# A minibinder for the aromatic surface of a rhamnogalacturonan lyase domain-containing protein

The surface covered by the binder consisted of an exposed strand edge beside a patch of aromatic and proline side chains, with a lysine at its rim. It belonged to a rhamnogalacturonan lyase domain-containing protein. Nothing was measured: all structures and effects on binding were computed predictions.

Target sequence: MSGSASFKGEAPAPVQIAMDSDPKCVEMNSDGVTDGSVLVDAAGGLQNVFVYVSNGTDAWTFTAPEEPVVLDQVGCNYTPRVVGMMTGQALRVKNSDPTVHNVHTYPRKNRASNVSQPAGSKALDIEMNRGEVLVAVKCDMHSWMQARVGIVDHPFFTVTAADGSFTLPKLPAGDYTISAEHEVFGKASKQTITIGDGEAQSISFEFSK

Starting 69-residue minibinder: MTKWEKYFEELKVFGKVPGSGGYAIVEPKDPSDEESIKRLARLLKSNLDEEFYKENREEAKKLIEKILK

Here is the predicted structure of the unmutated complex.
């Protein structure tokens, strides 16, 4: 199962981030940096859309791997900006910068975390045991630092690439509902599909302001 | 417990979770139900190209196909 996410209309102009509050952030970003909340390519492809199966996986029970998903604090930003994980999987937050950051999560269905990570700090593992799409992660000291976490109880999810393309883990024949959500533009219309045996499927999601 | 249930204990590893270096573990909805075992077998068949299976891919494929007959 593959497809694309696109933005209809004129993309917002890039916004420069002012990092003047922390000289180390300015030094690490001497060429400048733009806000990453809306990234649209020349063909209209929308990056950082969380795509997941929202119905059709209850024939199986999945247990998350012990290996974490990593969110790094590097160059005074979170990398990657949008990350998916399974319920009960660890989100490992690292600080690779020579300055202090904190990890402040803003869930609605899970317990919030708010932990300081000075330079040289050990990685922090955060677990969220309930499904929740696009939980905000922010730094209280560097207001431009934001990330989103998508949490589902199965592995059938992905995040769109710079050209808006995506590939889901392979689904067997069956009926599925695929959902897509962007941190700024919200939810696209769901796609209900039937996959035949050995069929390749392609779907598209359209976002607008 | 059927011999098919025994074989699927070795095959319960699903593909890598996106953005992670690890594999999810998968179980059937009802391990005593033949149709539930076949649904699991179809899922694993779709993911036999995962690196986890590279040493045993042909063996796993034969078992899955036998279960699905």
């Amino acid at each position: 199962m593959s497809g694309s996410a696109s933005f209809k209309g004129e993309a917002p102009a890039p916004v420069q981030i002012a990092m003047d509050s922390d000289p180390k952030c300015v030094e690490m970003n001497s060429d400048g940096v733009t806000d990453g909340s809306v990234l649209v390519d020349a063909a209209g492809g929308l990056q950082n859309v969380f795509v997941y199966v929202s119905n059709g996986t209850d024939a199986w029970t999945f247990t998350a791997p012990e290996e974490p998903v990593v969110l790094d604090q590097v160059g005074c930003n979170y990398t990657p900006r949008v990350v998916g994980m399974m319920t009960g999987q660890a989100l490992r937050v690292k600080n690779s910068d020579p300055t202090v950051h904190n990890v402040h999560t803003y869930p609605r269905k899970n317990r919030a975390s708010n932990v300081s990570q000075p330079a040289g700090s050990k990685a922090l593992d955060i677990e969220m045991n309930r499904g929740e799409v696009l939980v905000a992660v922010k730094c209280d000291m560097h207001s431009w630092m934001q990330a989103r976490v998508g949490i589902v109880d199965h592995p059938f999810f992905t995040v769109t690439a710079a050209d808006g393309s995506f590939t889901l883990p392979k689904l067997p024949a069956g009926d599925y509902t695929i959902s897509a959500e962007h941190e700024v533009f919200g939810k696209a219309s769901k796609q209900t599909i039937t996959i035949g045996d050995g069929e390749a499927q392609s779907i598209s999601f359209e976002f607008s302001k | 417990m059927t011999k098919w249930e025994k074989y699927f204990e070795e095959l319960k590893v699903f593909g890598k979770v996106p953005g992670s270096g690890g594999y999810a573990i998968v179980e059937p909805k009802d391990p005593s139900d033949e149709e539930s075992i076949k649904r699991l077998a179809r899922l694993l068949k779709s993911n036999l190209d995962e690196e986890f299976y590279k040493e045993n891919r042909e063996e796993a494929k034969k078992l899955i196909e036998k279960i699905l007959k």

The binder's second strand paired with the target's strand edge at Thr61 and Thr63. Its second helix lay across target Trp60, Phe62, Phe156 and Pro172, while its first helix and first strand covered the region around target Pro155 and Phe157. Each trial was made from, and compared with, the baseline, meaning the best design so far.

## Trial 1: Pro28Met + Arg39Ile

With Pro28Met + Arg39Ile, the target was predicted to find the binder a much looser partner. In the binder's second strand, Met28 lost the proline's light touch on target Ala59. In the second helix, Ile39 kept the backbone hydrogen bond to target Trp60 and lay against that residue, but neighbouring Leu40 lost contact with it. Neither mutation could be blamed alone.

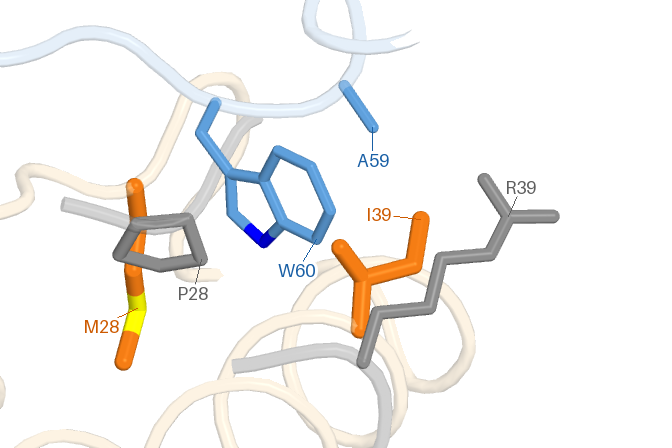
Arg39Ile and Pro28Met beside target Ala59 and Trp60, with old side chains in gray, new ones in orange and target residues in blue. The close-ups each come from a single predicted structure, whose polar contacts are dashed; the description keeps to bonds found in a majority of the models.

## Trial 2: Glu27Arg + Ser46Gln

The predicted binding outlook for Glu27Arg + Ser46Gln was neutral, and the baseline stayed. Binder residue 27 still paired with target Thr61 through the backbone, which probably explained why charge reversal was tolerated. Gln46, like the serine in the second helix, only grazed the target. Binder Phe14 lost contact with target Phe62, Pro155 and Phe156 at no evident net cost.

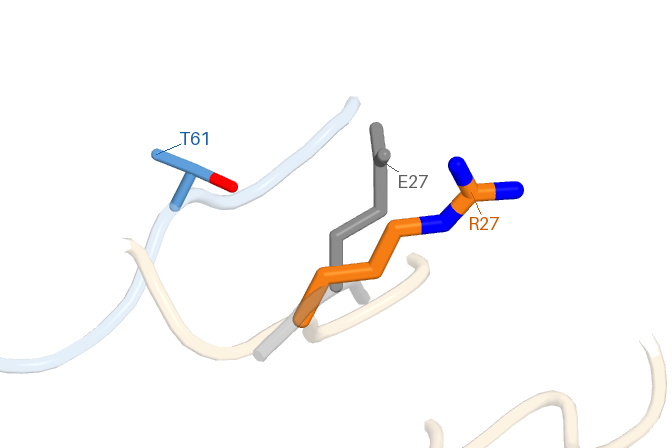
Glu27Arg beside target Thr61.

## Trial 3: Phe14Tyr + Val26Lys

The predicted affinity of the Phe14Tyr + Val26Lys variant came out far behind the baseline. No reliable bound arrangement emerged. Binder Val26 had rested on target Trp60 and Phe62, and Phe14, in the first helix, on an overlapping nonpolar patch. Burying a lysine's charge there was a plausible cause, although the added hydroxyl may also have contributed.

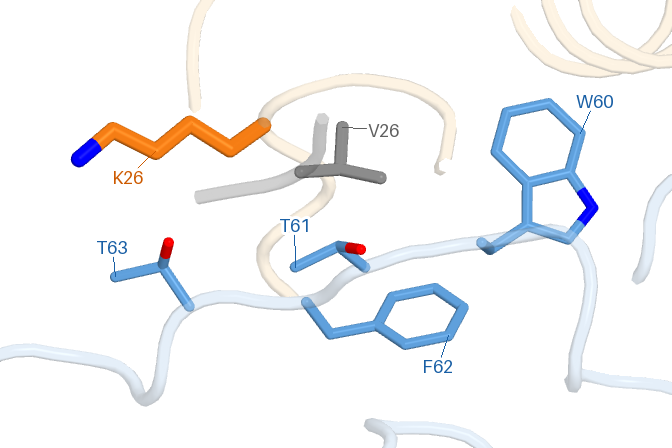
Val26Lys beside the target strand from Trp60 to Thr63.

## Trial 4: Ala24Ile + Leu43Val

When Ala24Ile + Leu43Val was introduced, the computed verdict for binding was severe impairment. In the binder's second strand, Ile24 pressed against target Phe62, Pro65, Met86 and Pro155, where alanine had made little contact. In the second helix, however, Val43 retained target Pro172 while losing the leucine's reach to Trp60, Phe62 and Phe156. The added packing apparently could not offset that loss, or itself crowded the strand.

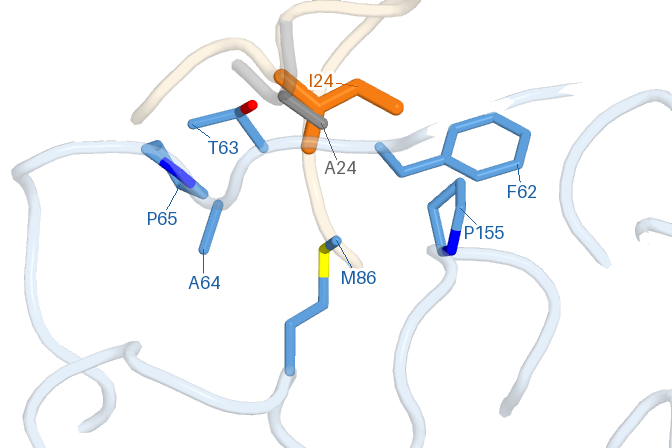
Ala24Ile among target Phe62, Pro65, Met86 and Pro155.

## Trial 5: Pro28Phe + Arg39Ile

Pro28Phe + Arg39Ile was expected to give the target a looser partner. Binder Phe28 found no lasting contact, Ile39 touched target Ala59 and Trp60 without the former backbone hydrogen bond, and binder Leu40 again left Trp60. Since only position 28 differed from the first trial, phenylalanine appeared less damaging than methionine, for reasons the contacts did not reveal.

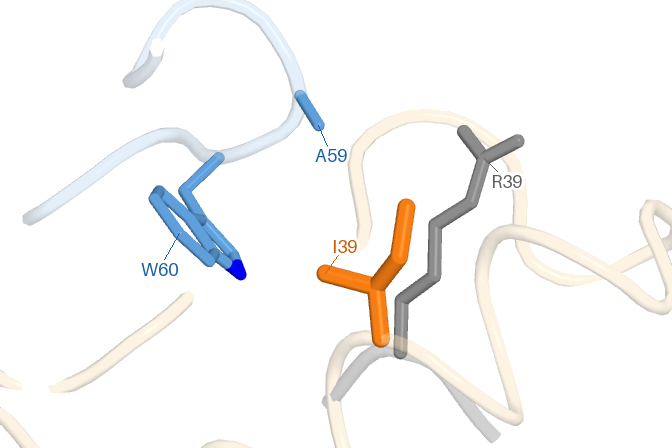
Arg39Ile beside target Ala59 and Trp60.

## Trial 6: Ala24Asp + Glu27Met

For Ala24Asp + Glu27Met, the modelled binding outlook was strongly negative. The binder could not be placed with confidence. Because its position 27 had already accepted arginine, suspicion fell on Asp24, which would bring a carboxylate close to the target's nonpolar Phe62, Pro65 and Met86.

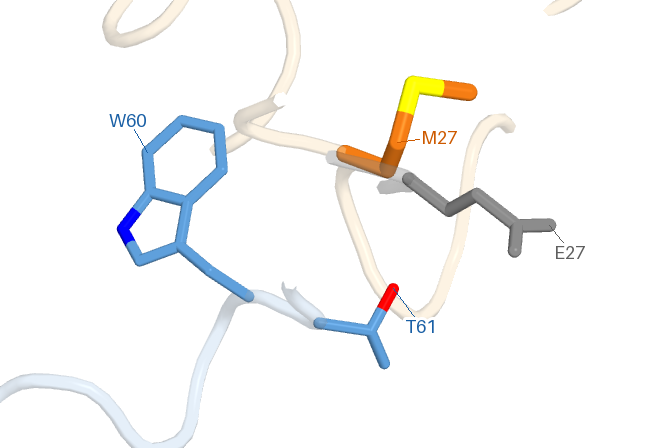
Glu27Met beside target Trp60 and Thr61.

## Trial 7: Glu27Asp + Asn47Ser

Set against the baseline, Glu27Asp + Asn47Ser came out behind in predicted affinity. Binder Asp27 preserved the pairing with target Thr61, but the shorter Ser47, in the second helix, lost the hydrogen bond to the backbone of target Lys170. That loss could have been responsible, as could aspartate's poor suitability for strands.

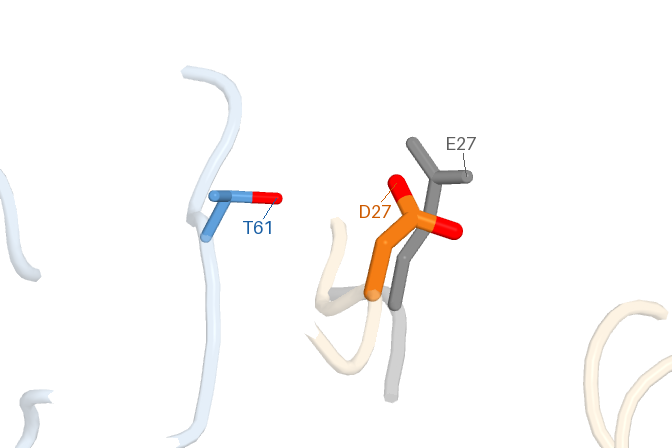
Glu27Asp beside target Thr61.

## Trial 8: Ala24Gly + Leu43Val

The predicted verdict on Ala24Gly + Leu43Val was greatly impaired binding. No dependable complex was obtained. Both mutations removed nonpolar bulk facing the target: valine presumably fell short of the aromatic rings again, and glycine may also have made the binder's strand too flexible.

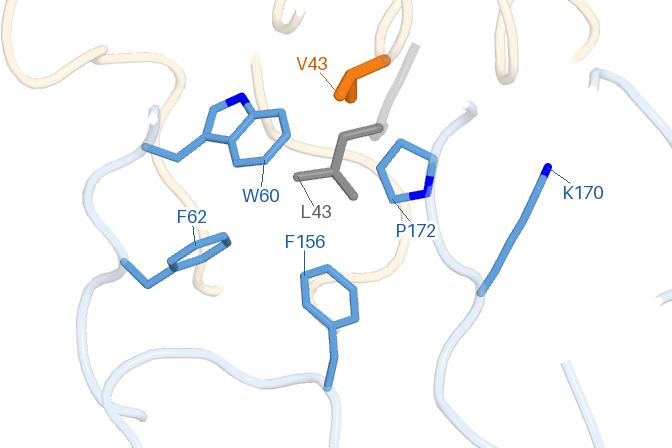
Leu43Val beside target Trp60, Phe62, Phe156, Lys170 and Pro172.

## Trial 9: Gly19Asp + Phe52Tyr

With Gly19Asp + Phe52Tyr, the target was predicted to find the binder a tighter partner, and this variant became the baseline. In the binder's first strand, Gly19 had merely brushed target Val69, whereas Asp19 lay against target Pro65, Met86, Pro155 and Phe157. Binder Val17 took up target Pro155 and Phe156 as binder Phe14 released them, and binder Ala24 gained target Met86.

Aspartate is an unusual match for nonpolar neighbours, so the benefit may have come from repacking more than from charge. Tyr52, in a binder loop, made no lasting target contact, but an indirect contribution remained possible.

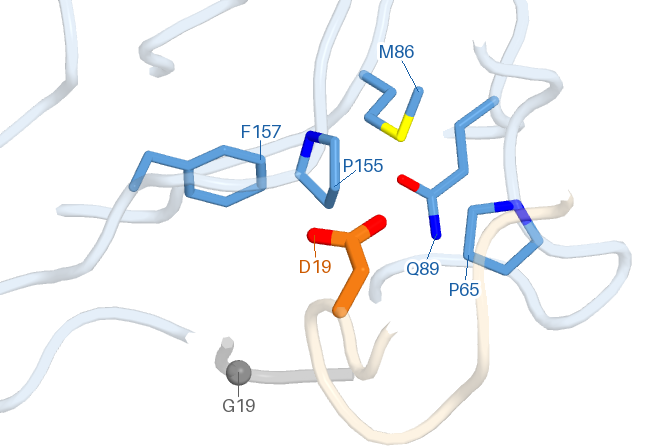
Gly19Asp among target Pro65, Met86, Gln89, Pro155 and Phe157, with the old binder laid onto the new pose.

## Trial 10: Ile25Arg + Asp49Gln

The computed binding outlook for Ile25Arg + Asp49Gln was neutral, and neither mutation was kept. In the binder's second strand, Arg25 maintained backbone pairing with target Thr63 and added packing against it. Loop residue Gln49 gave up the salt bridge to target Lys170, while binder Ser46 settled against that lysine. Either the bridge was worth little or the new contacts compensated.

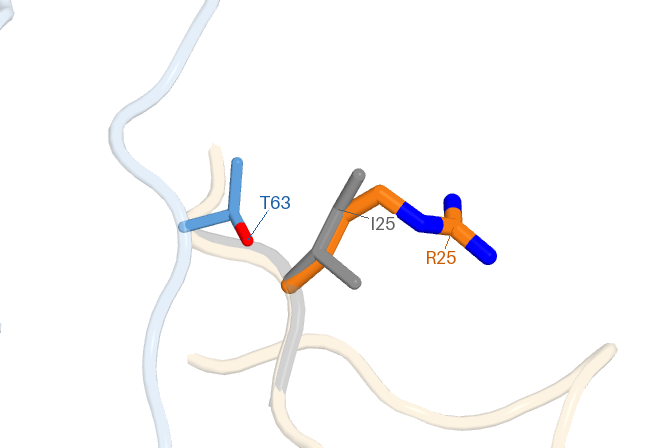
Ile25Arg beside target Thr63.

## Trial 11: Arg39Tyr + Leu40Ala

In modelled affinity, Arg39Tyr + Leu40Ala fell far behind the baseline. Binder Tyr39 kept the contact with target Ala59 and the backbone hydrogen bond to target Trp60, but lost the packing that arginine had made against Trp60 in this baseline. Binder position 40 only skimmed the target before and after, so the smaller alanine may instead have weakened the binder's own core.

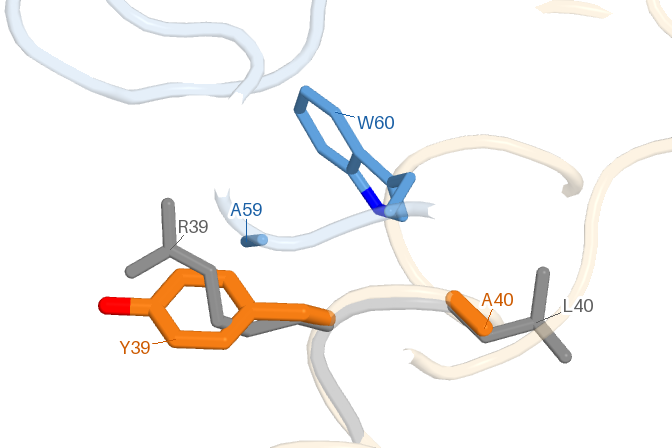
Arg39Tyr and Leu40Ala beside target Ala59 and Trp60.

## Trial 12: Phe8Tyr + Gly15Ala

When Phe8Tyr + Gly15Ala was introduced, the predicted verdict for binding was improvement, and both mutations entered the baseline. Neither binder position, 8 in the first helix or 15 in the following loop, held a steady contact with the target before or after. The contacts therefore offered no explanation, although replacing glycine may have stiffened the loop.

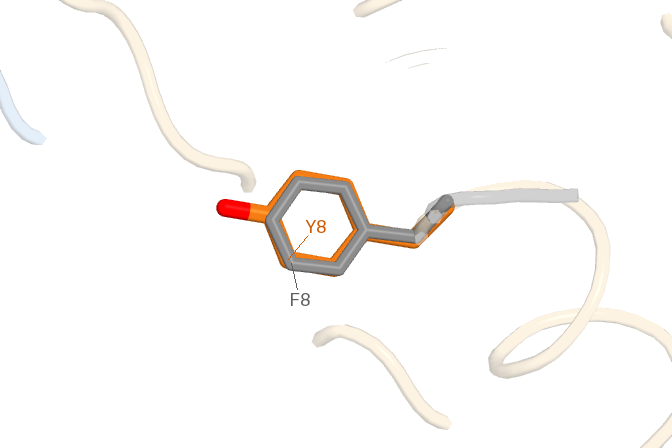
Phe8Tyr, with no target residue close enough to be drawn.

## Trial 13: Lys6Thr + Pro28Ile

Lys6Thr + Pro28Ile was predicted to make the binder a far looser partner. Its position 6, in the first helix, stayed off the interface, and Ile28 only grazed target Ala59 and Trp60. Elsewhere, binder Arg39 lost its backbone hydrogen bond to target Trp60, and binder Leu43 and Val17 parted from target Phe62 and Phe156, respectively. Such scattered losses suggested that the proline had helped to hold the binder's shape.

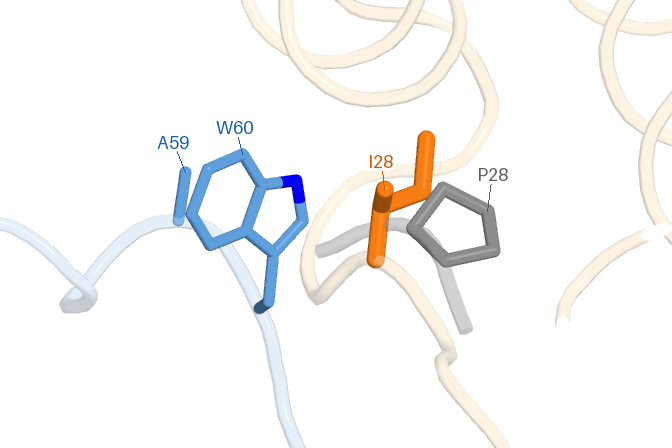
Pro28Ile beside target Ala59 and Trp60.

## Trial 14: Leu43Phe + Ser46Thr

The expected binding outlook for Leu43Phe + Ser46Thr was negative. Binder Phe43 reached the same residues as leucine, and Thr46 sat more closely against target Lys170 and Pro172. However, binder Lys29 lost its backbone pairing with target Ala59, and binder Val17 left target Phe156. A bulkier helix face may have disturbed the fit elsewhere.

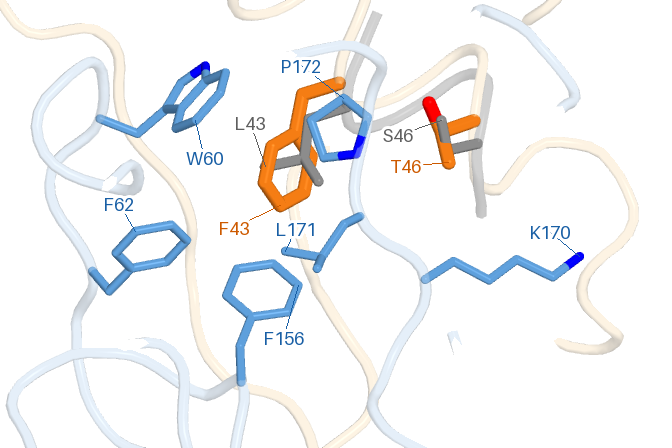
Leu43Phe and Ser46Thr beside target Trp60, Phe62, Phe156, Lys170 and Pro172.

## Trial 15: Arg42Ala + Leu43Pro

The computed affinity of the Arg42Ala + Leu43Pro variant trailed the baseline by a wide margin. The binder shifted, its Ala42 meeting target Asp197 and its Pro43 keeping only target Pro172. Binder Asp19 also lost target Met86, Pro155 and Phe157. Proline, which lacks a backbone amide hydrogen, probably distorted the helix as well as leaving the aromatic rings less covered.

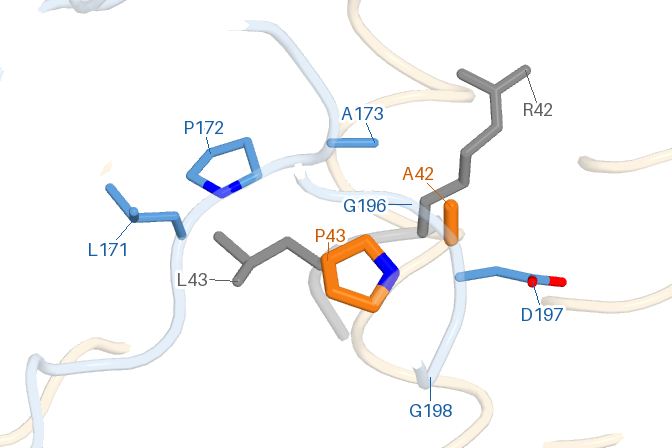
Leu43Pro and Arg42Ala near target Leu171, Pro172 and Asp197, with the old binder laid onto the new pose.

## Trial 16: Ser36Arg + Glu50Leu

For Ser36Arg + Glu50Leu, the modelled verdict was impaired binding. Arg36, in the binder's second helix, gained contact with target Ala59, while loop residue Leu50 lost the glutamate's faint contact with target Lys170. Binder Lys29 added packing around target Trp60, but binder Arg39 lost its hydrogen bond there and binder Leu43 left target Phe62. The gains seemingly did not repay these losses.

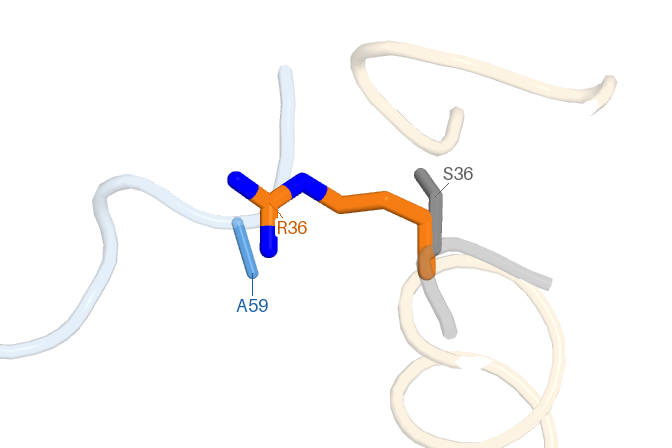
Ser36Arg beside target Ala59.

## Trial 17: Gly22Val + Arg39Pro

With Gly22Val + Arg39Pro, the target was expected to find the binder a looser partner. Val22, in the binder's second strand, made firmer contact with target Pro65 and Glu67 than glycine had. Binder Pro39 retained target Trp60 but lost target Ala59, whose backbone pairing with binder Lys29 also disappeared, and binder Asp19 left target Phe157. Either replacement could have strained the backbone.

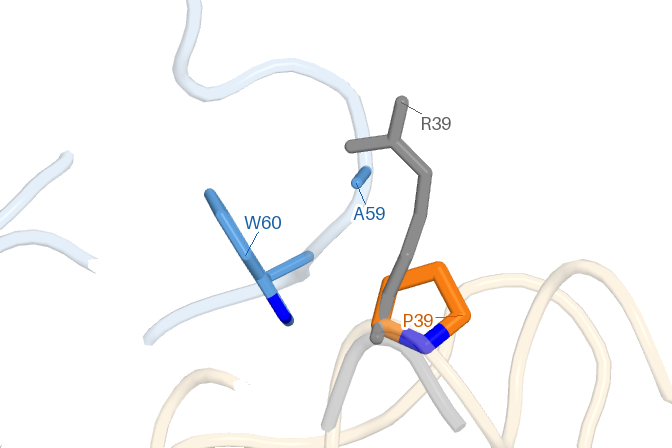
Arg39Pro beside target Ala59 and Trp60.

## Final design: Phe8Tyr + Gly15Ala + Gly19Asp + Phe52Tyr

The best design carried the mutations of trials 9 and 12. It was predicted to bind far better than the starting binder, and its interface was modelled with confidence.

Final sequence: MTKWEKYYEELKVFAKVPDSGGYAIVEPKDPSDEESIKRLARLLKSNLDEEYYKENREEAKKLIEKILK

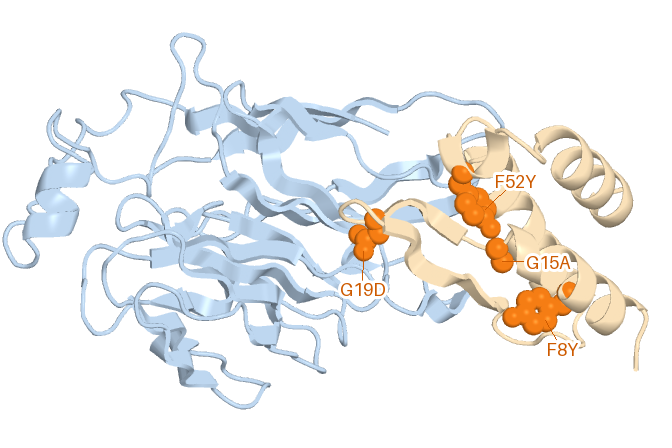
The whole final complex, with the target in pale blue, the binder in pale orange and side chains that differ from the start as orange spheres.

## What this target wants from a binder

The predictions favored backbone pairing of binder residues 25, 27 and 29 with target Thr63, Thr61 and Ala59, with room for arginine at 25 or 27. Alongside, they favored aliphatic side chains of closely matched size: binder Ala24 against target Met86 and Pro155, binder Val26 against target Trp60 and Phe62, and binder Leu43 spanning those rings, target Phe156 and target Pro172. Binder Arg39 and Leu40 further covered target Trp60, while binder Val17 and Asp19 occupied the region around target Pro155. Polar binder residues Asn47 and Asp49 met target Lys170, although the salt bridge appeared replaceable. Away from the interface, binder Tyr8, Ala15 and Tyr52 belonged to favored pairs.

Because mutations came in pairs, individual preferences remained inferences. With that caution, the predictions argued against charge at binder positions 24 and 26, resizing Ala24 or Leu43, replacing Pro28 or Arg39, and placing proline in the second helix. Extra contacts were not favored when they came with a loss of strand pairing or of cover over the target's aromatic patch.